# Changing a nanobody's side chains against TusB

The target was sulfurtransferase complex subunit TusB.

Target sequence: MSILHTVNKSPFEKSSLDSCLSMAKEGSALLLIEDGIFAALKGTAKESQMKDASQKLKLYVLGPDLKARGMAEERVIEGVEVVDYAGFVDLAAAYDKVSAWV

Starting nanobody, numbered sequentially along the chain: QVQLQESGGGLVQPGGSLRLSCAASGFTSSRYVDSWVRQAPGEGREWVSSITSEDGDTYYADSVKGRFTIARDNVKNTLYLLMDSLKSDDTAVYYCARIDFGEDYVEASWGQGTQVTVSS

All structures and binding effects described here came from computation, not from measurement.

## CDR3 and the nonpolar patch at target Phe88

The first candidate put proline in place of the binder's Phe101, a CDR3 residue that lay against target Ile33, Leu62 and Phe88. The change greatly weakened predicted binding. The nanobody could no longer be placed reliably on TusB, perhaps because proline restricts the backbone and removes its amide hydrogen. The starting design remained the incumbent, the best design so far.

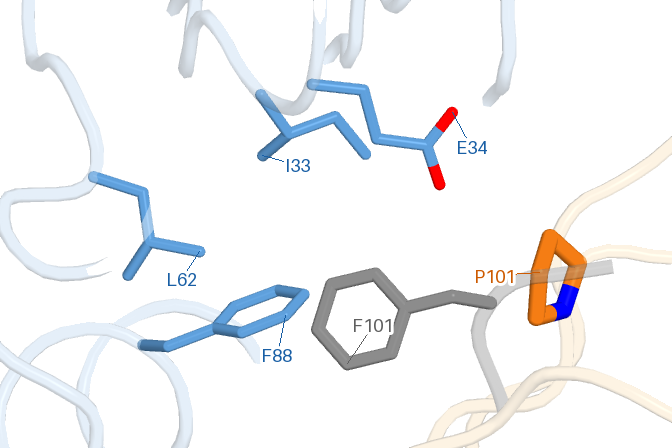
Proline (orange) in place of Phe101 (gray), with target Ile33, Glu34, Leu62 and Phe88 in blue. Dashes in these pictures mark polar contacts in a single prediction; some don't hold up in repeat predictions, and the text doesn't count them.

Next came threonine in place of Ile99, which touched target Phe88 and Val89, and tryptophan in place of Tyr105, which grazed target Ala100. The pair was expected to weaken binding severely and was dropped. No dependable complex emerged. A polar group on a nonpolar patch or a bulkier ring could each have been responsible.

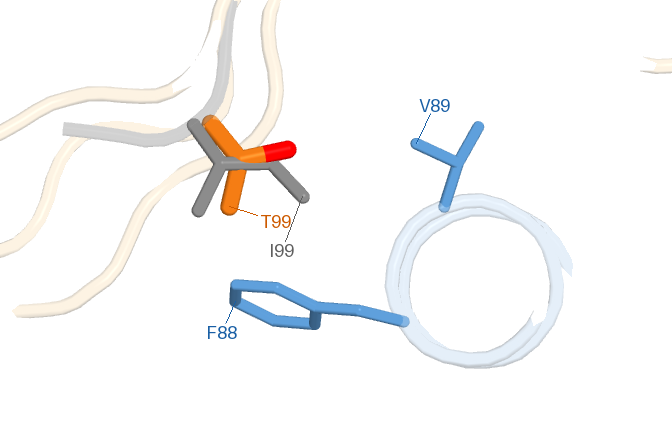
Threonine in place of Ile99, beside target Phe88 and Val89.

The same two binder sites then received asparagine in place of Ile99 and glutamate in place of Tyr105. Modelled binding was greatly impaired, and the incumbent stayed. The binding geometry was again uncertain. Both pairs had made position 99 polar, which suggested a need for a hydrophobic residue, though neither tested that alone.

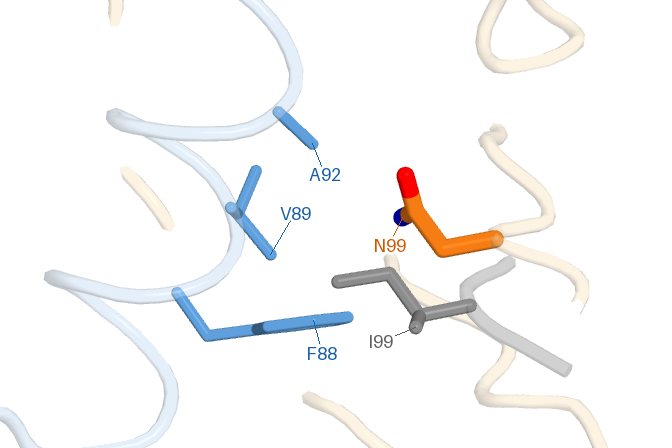
Asparagine in place of Ile99, with target Phe88, Val89 and Ala92.

Another candidate put valine in place of Phe101, the ring that met target Ile33, Leu62 and Phe88. This greatly strengthened predicted binding, and the candidate became the incumbent. Valine kept only the Phe88 contact, and binder Trp110 lost target Val89, so the contacts did not explain the gain. Possibly a compact nonpolar side chain let the loop settle better, without proline's backbone restriction.

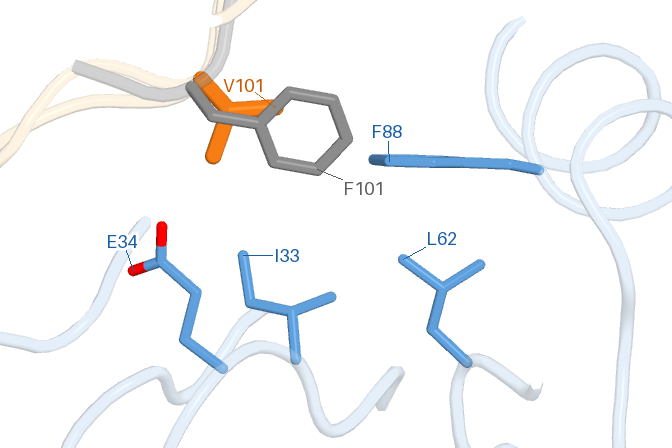
Valine in place of Phe101, with target Ile33, Glu34, Leu62 and Phe88.

## Around target Tyr85, Glu34 and Asp65

With Val101 carried forward, arginine went in place of Tyr59, which rested on target Tyr85, and asparagine in place of Tyr105, which brushed target Ala100. These changes were expected to weaken binding sharply and were discarded. The model offered no trustworthy arrangement, and the loss of either aromatic ring might have been the cause.

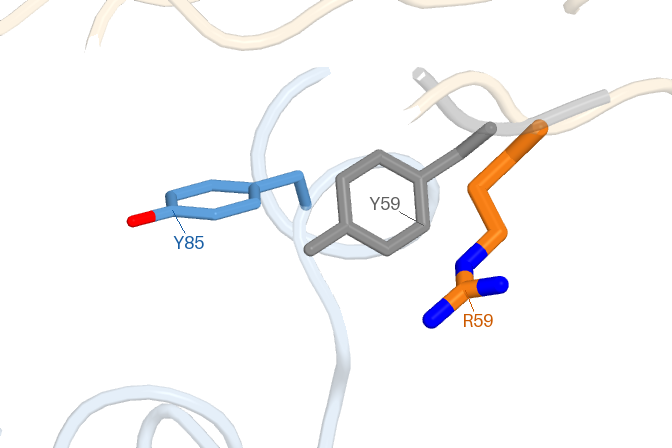
Arginine in place of Tyr59, near target Tyr85.

The following candidate had arginine in place of Ser30, a CDR1 residue without a steady partner, and phenylalanine in place of Tyr105, at the edge of target Ala100. Predicted binding was improved, and both changes entered the incumbent. Arg30 formed a salt bridge with target Glu34, while Phe105 still only skimmed Ala100. Elsewhere, binder Arg31 gained a hydrogen bond to target Tyr85, Glu103 a salt bridge with target Lys9, and Asp104 a contact with target Val102. The new charge pairs were a plausible reason, but this candidate could not separate the two changes.

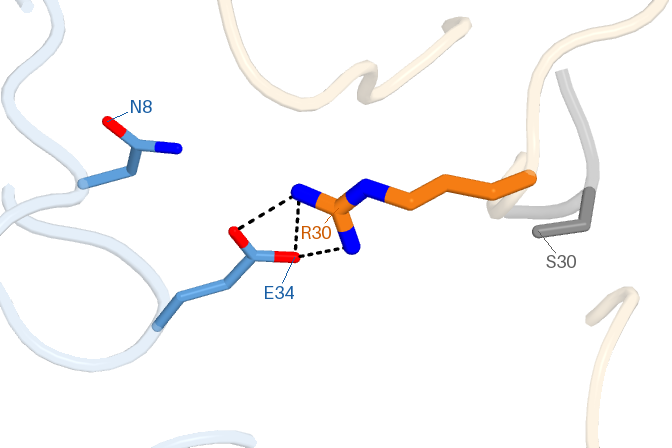
Arginine in place of Ser30, with target Asn8 and Glu34.

Arginine was then tried in place of Val101, which touched target Phe88, along with tyrosine in place of Phe105, near target Ala100. Together they greatly weakened computed binding and were not kept. Arg101 retained Phe88 and formed a salt bridge with target Asp65, but binder Arg31 lost its bonds to Asp65 and Tyr85, and Arg30 lost target Glu34. The added arginine may have competed with CDR1 for the same acidic surface, so that a new salt bridge cost existing ones.

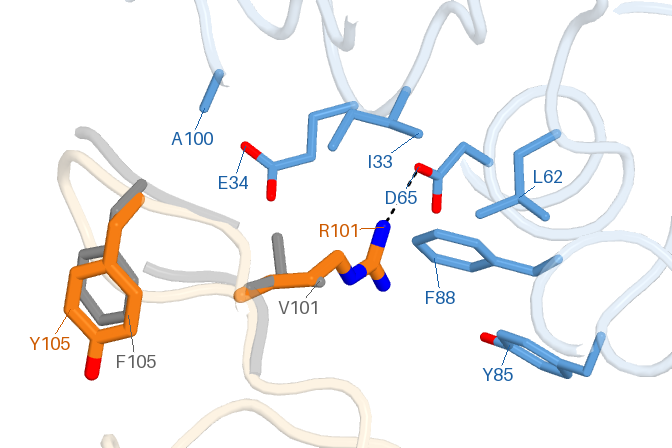
Arginine in place of Val101 and tyrosine in place of Phe105, with target residues including Glu34, Asp65, Phe88 and Ala100.

## The helix bearing target Phe88 and Val89

Asparagine in place of Val101, the binder's contact with target Phe88, was tested alone. It was expected to weaken binding greatly, so valine stayed. No reliable placement was found. Because the two residues are similar in size, the likely problem was burying a polar amide against a nonpolar surface.

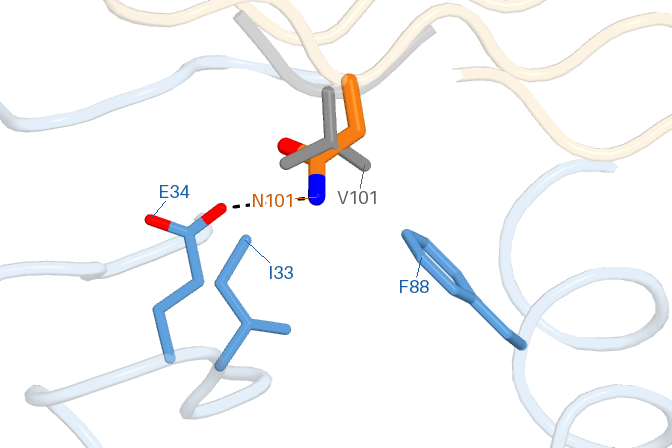
Asparagine in place of Val101, with target Ile33, Glu34 and Phe88.

The next change put asparagine in place of Ser35, which scarcely reached target Val89. Predicted binding was essentially preserved, and the incumbent kept serine. Asn35 and binder Trp110 both settled against Val89, and Val106 gained target Phe88, while Ile99 lost target Ala92. The shifts in packing apparently brought no net benefit.

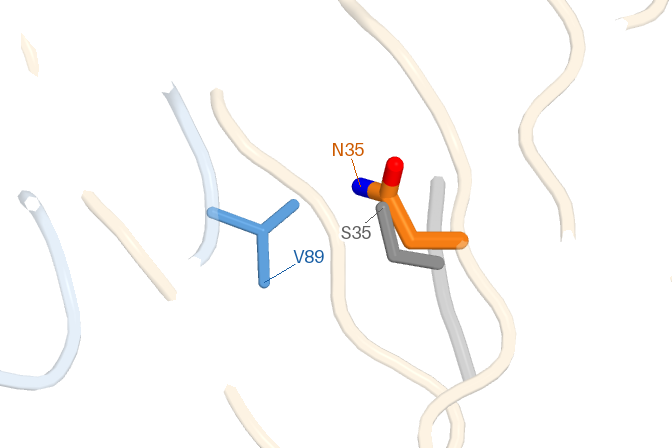
Asparagine in place of Ser35, beside target Val89.

## CDR1, CDR3 and the target's charged residues

Serine in place of Arg30 removed the side chain that paired with target Glu34. This weakened predicted binding, and arginine was retained. Serine found no steady partner, and the links from binder Arg31 to target Tyr85 and from binder Glu103 to target Lys9 also vanished. Since Phe105 was still present, this reversal isolated a contribution from Arg30, which probably helped hold the other contacts in position.

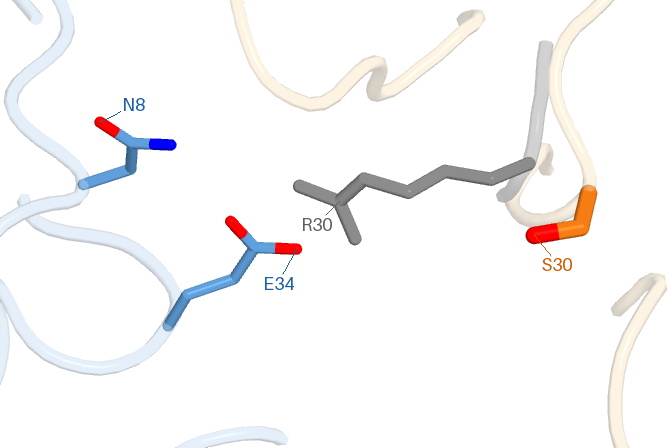
Serine in place of Arg30, with target Asn8 and Glu34.

Another candidate combined proline in place of Arg30, the partner of target Glu34, with alanine in place of Asp104, which leaned on target Val102. It was expected to bind far more weakly and was set aside. Pro30 made no lasting contact, and Ala104 only grazed target Ala100 and Val102. Binder Glu103 lost target Asn8 and Lys9, and Arg31 lost target Tyr85. Both loops seemed to have loosened, though each change's share was unknown.

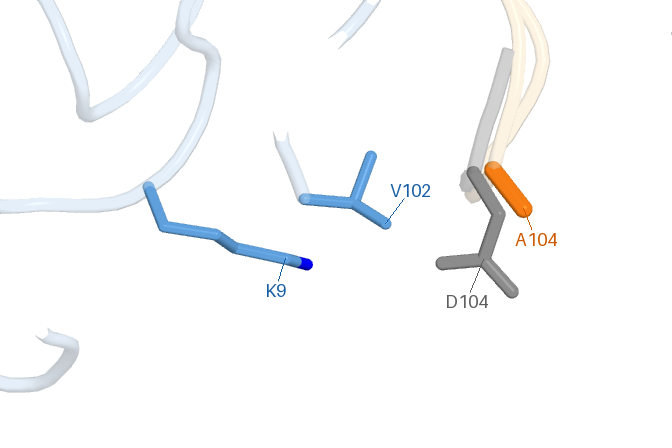
Alanine in place of Asp104, with target Lys9 and Val102.

Alanine was put in place of the binder's Ser29, which had no consistent contact with TusB. Modelled binding was about the same, and the incumbent stood. Alanine made no steady contact either, which probably explained the indifference.

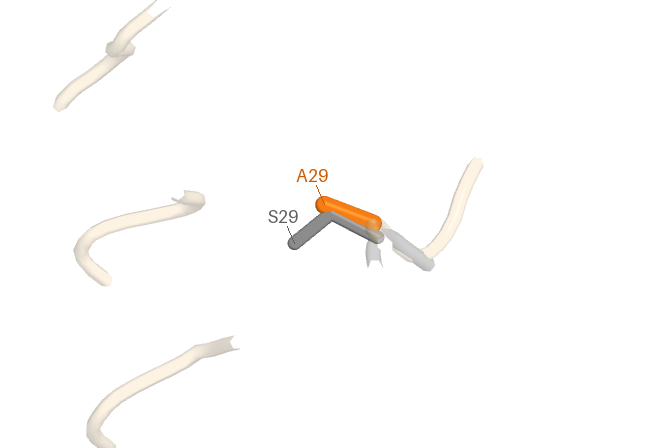
Alanine in place of Ser29, with no target residue near enough to draw.

Phenylalanine then went in place of Arg31, which bonded to target Glu34, Asp65 and Tyr85, and arginine in place of Gly102, which lightly touched target Asn8. The changes greatly weakened predicted binding and were rejected. The complex could not be modelled with confidence. Phenylalanine cannot form salt bridges, and arginine may have crowded the space around glycine, so either could have done the damage.

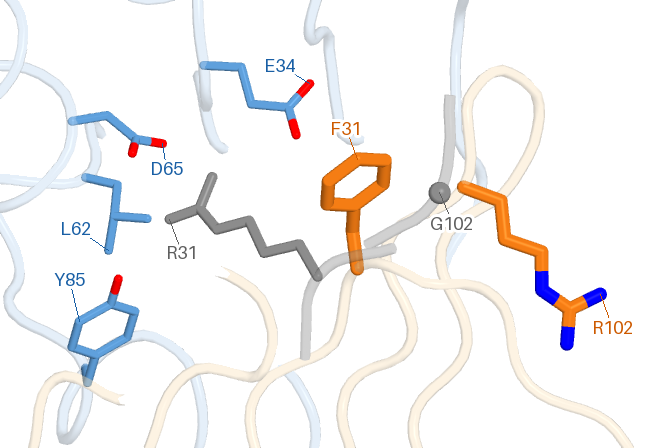
Phenylalanine in place of Arg31 and arginine in place of Gly102, with target Glu34, Leu62, Asp65 and Tyr85.

## Target Tyr85 and the loop at Asn8 and Lys9

Glycine in place of Tyr59 removed the CDR2 ring that lay on target Tyr85. The change was expected to weaken binding, and tyrosine stayed. Gly59 had no stable contact, suggesting that the ring supplied useful packing, in keeping with the earlier candidate carrying arginine there.

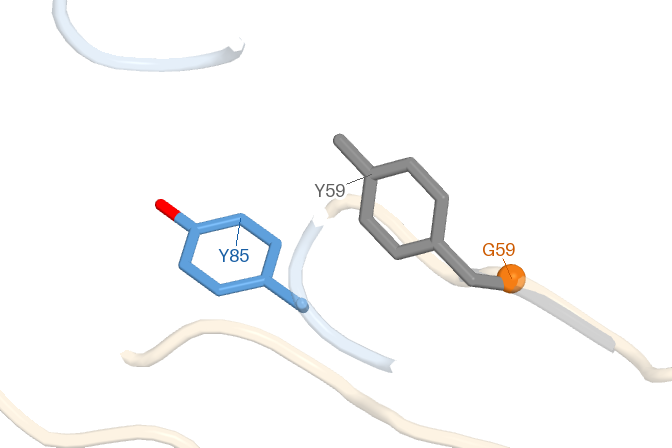
Glycine in place of Tyr59, near target Tyr85.

Glycine was also tried in place of Glu103, which made a backbone hydrogen bond to target Asn8 and a salt bridge with target Lys9. Computed binding was severely impaired, leaving the incumbent as it was. No convincing binding mode remained. Losing the charge and making CDR3 more flexible could both have contributed.

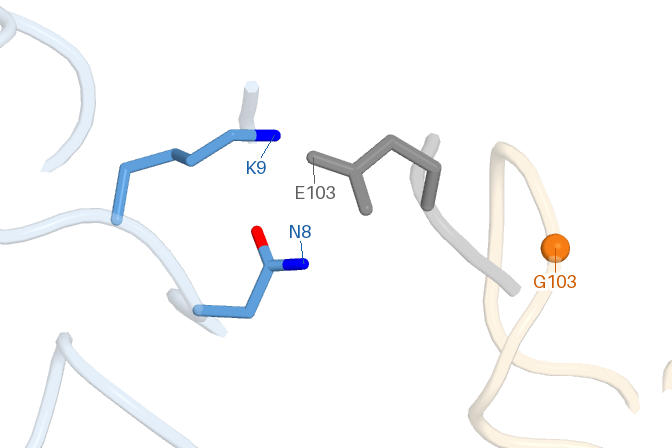
Glycine in place of Glu103, laid onto the incumbent's pose, with target Asn8 and Lys9.

A further candidate put isoleucine in place of both Val33 and Thr52, binder residues that touched target Tyr85. This strengthened predicted binding, and the candidate became the incumbent. Both isoleucines lay against Tyr85, and the binder's Ile33 also reached target Phe88, although Arg31 lost its hydrogen bond to Tyr85. Fuller nonpolar packing probably outweighed that loss, but neither change was tested alone.

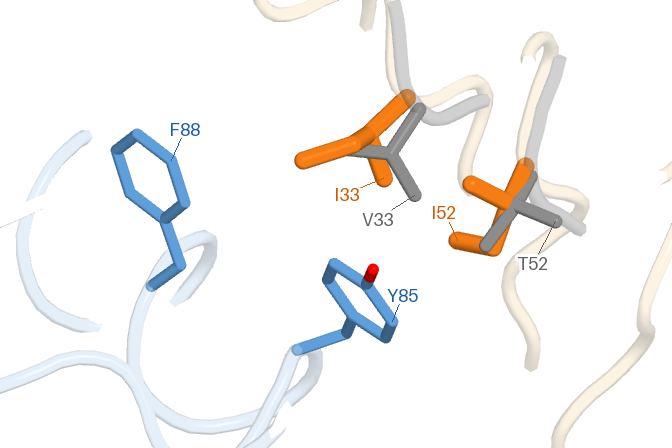
Isoleucine in place of Val33 and Thr52, with target Tyr85 and Phe88.

## The whole interface

The best design overall carried Arg30, Ile33, Ile52, Val101 and Phe105. Its interface was modelled with confidence, and it was predicted to bind far better than the starting nanobody.

Final sequence: QVQLQESGGGLVQPGGSLRLSCAASGFTSRRYIDSWVRQAPGEGREWVSSIISEDGDTYYADSVKGRFTIARDNVKNTLYLLMDSLKSDDTAVYYCARIDVGEDFVEASWGQGTQVTVSS

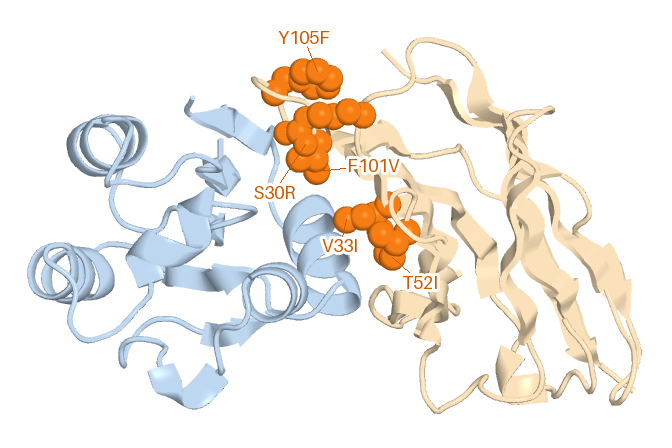
The final complex, with TusB pale blue, the nanobody pale orange and side chains that differ from the start as orange spheres.

The predictions favored a nonpolar center over target Tyr85, Phe88 and Val89. On the binder, that meant compact valine at 101, an aromatic ring at 59, isoleucines at 33 and 52 taken as a pair, and probably a hydrophobic residue at 99. Binder Trp47, Val106 and Trp110 added packing but were never varied.

Around that center, the predictions favored complementary charges: arginine at binder position 30, and probably at 31, facing target Glu34 and Asp65, and glutamate at 103 facing target Lys9. The changes tried at 29 and 35 made little difference, and position 105 was never isolated. The models argued against proline or polar residues at 101, against cutting Tyr59 or Glu103 down to glycine and, more tentatively, against adding a charge that competes with existing salt bridges.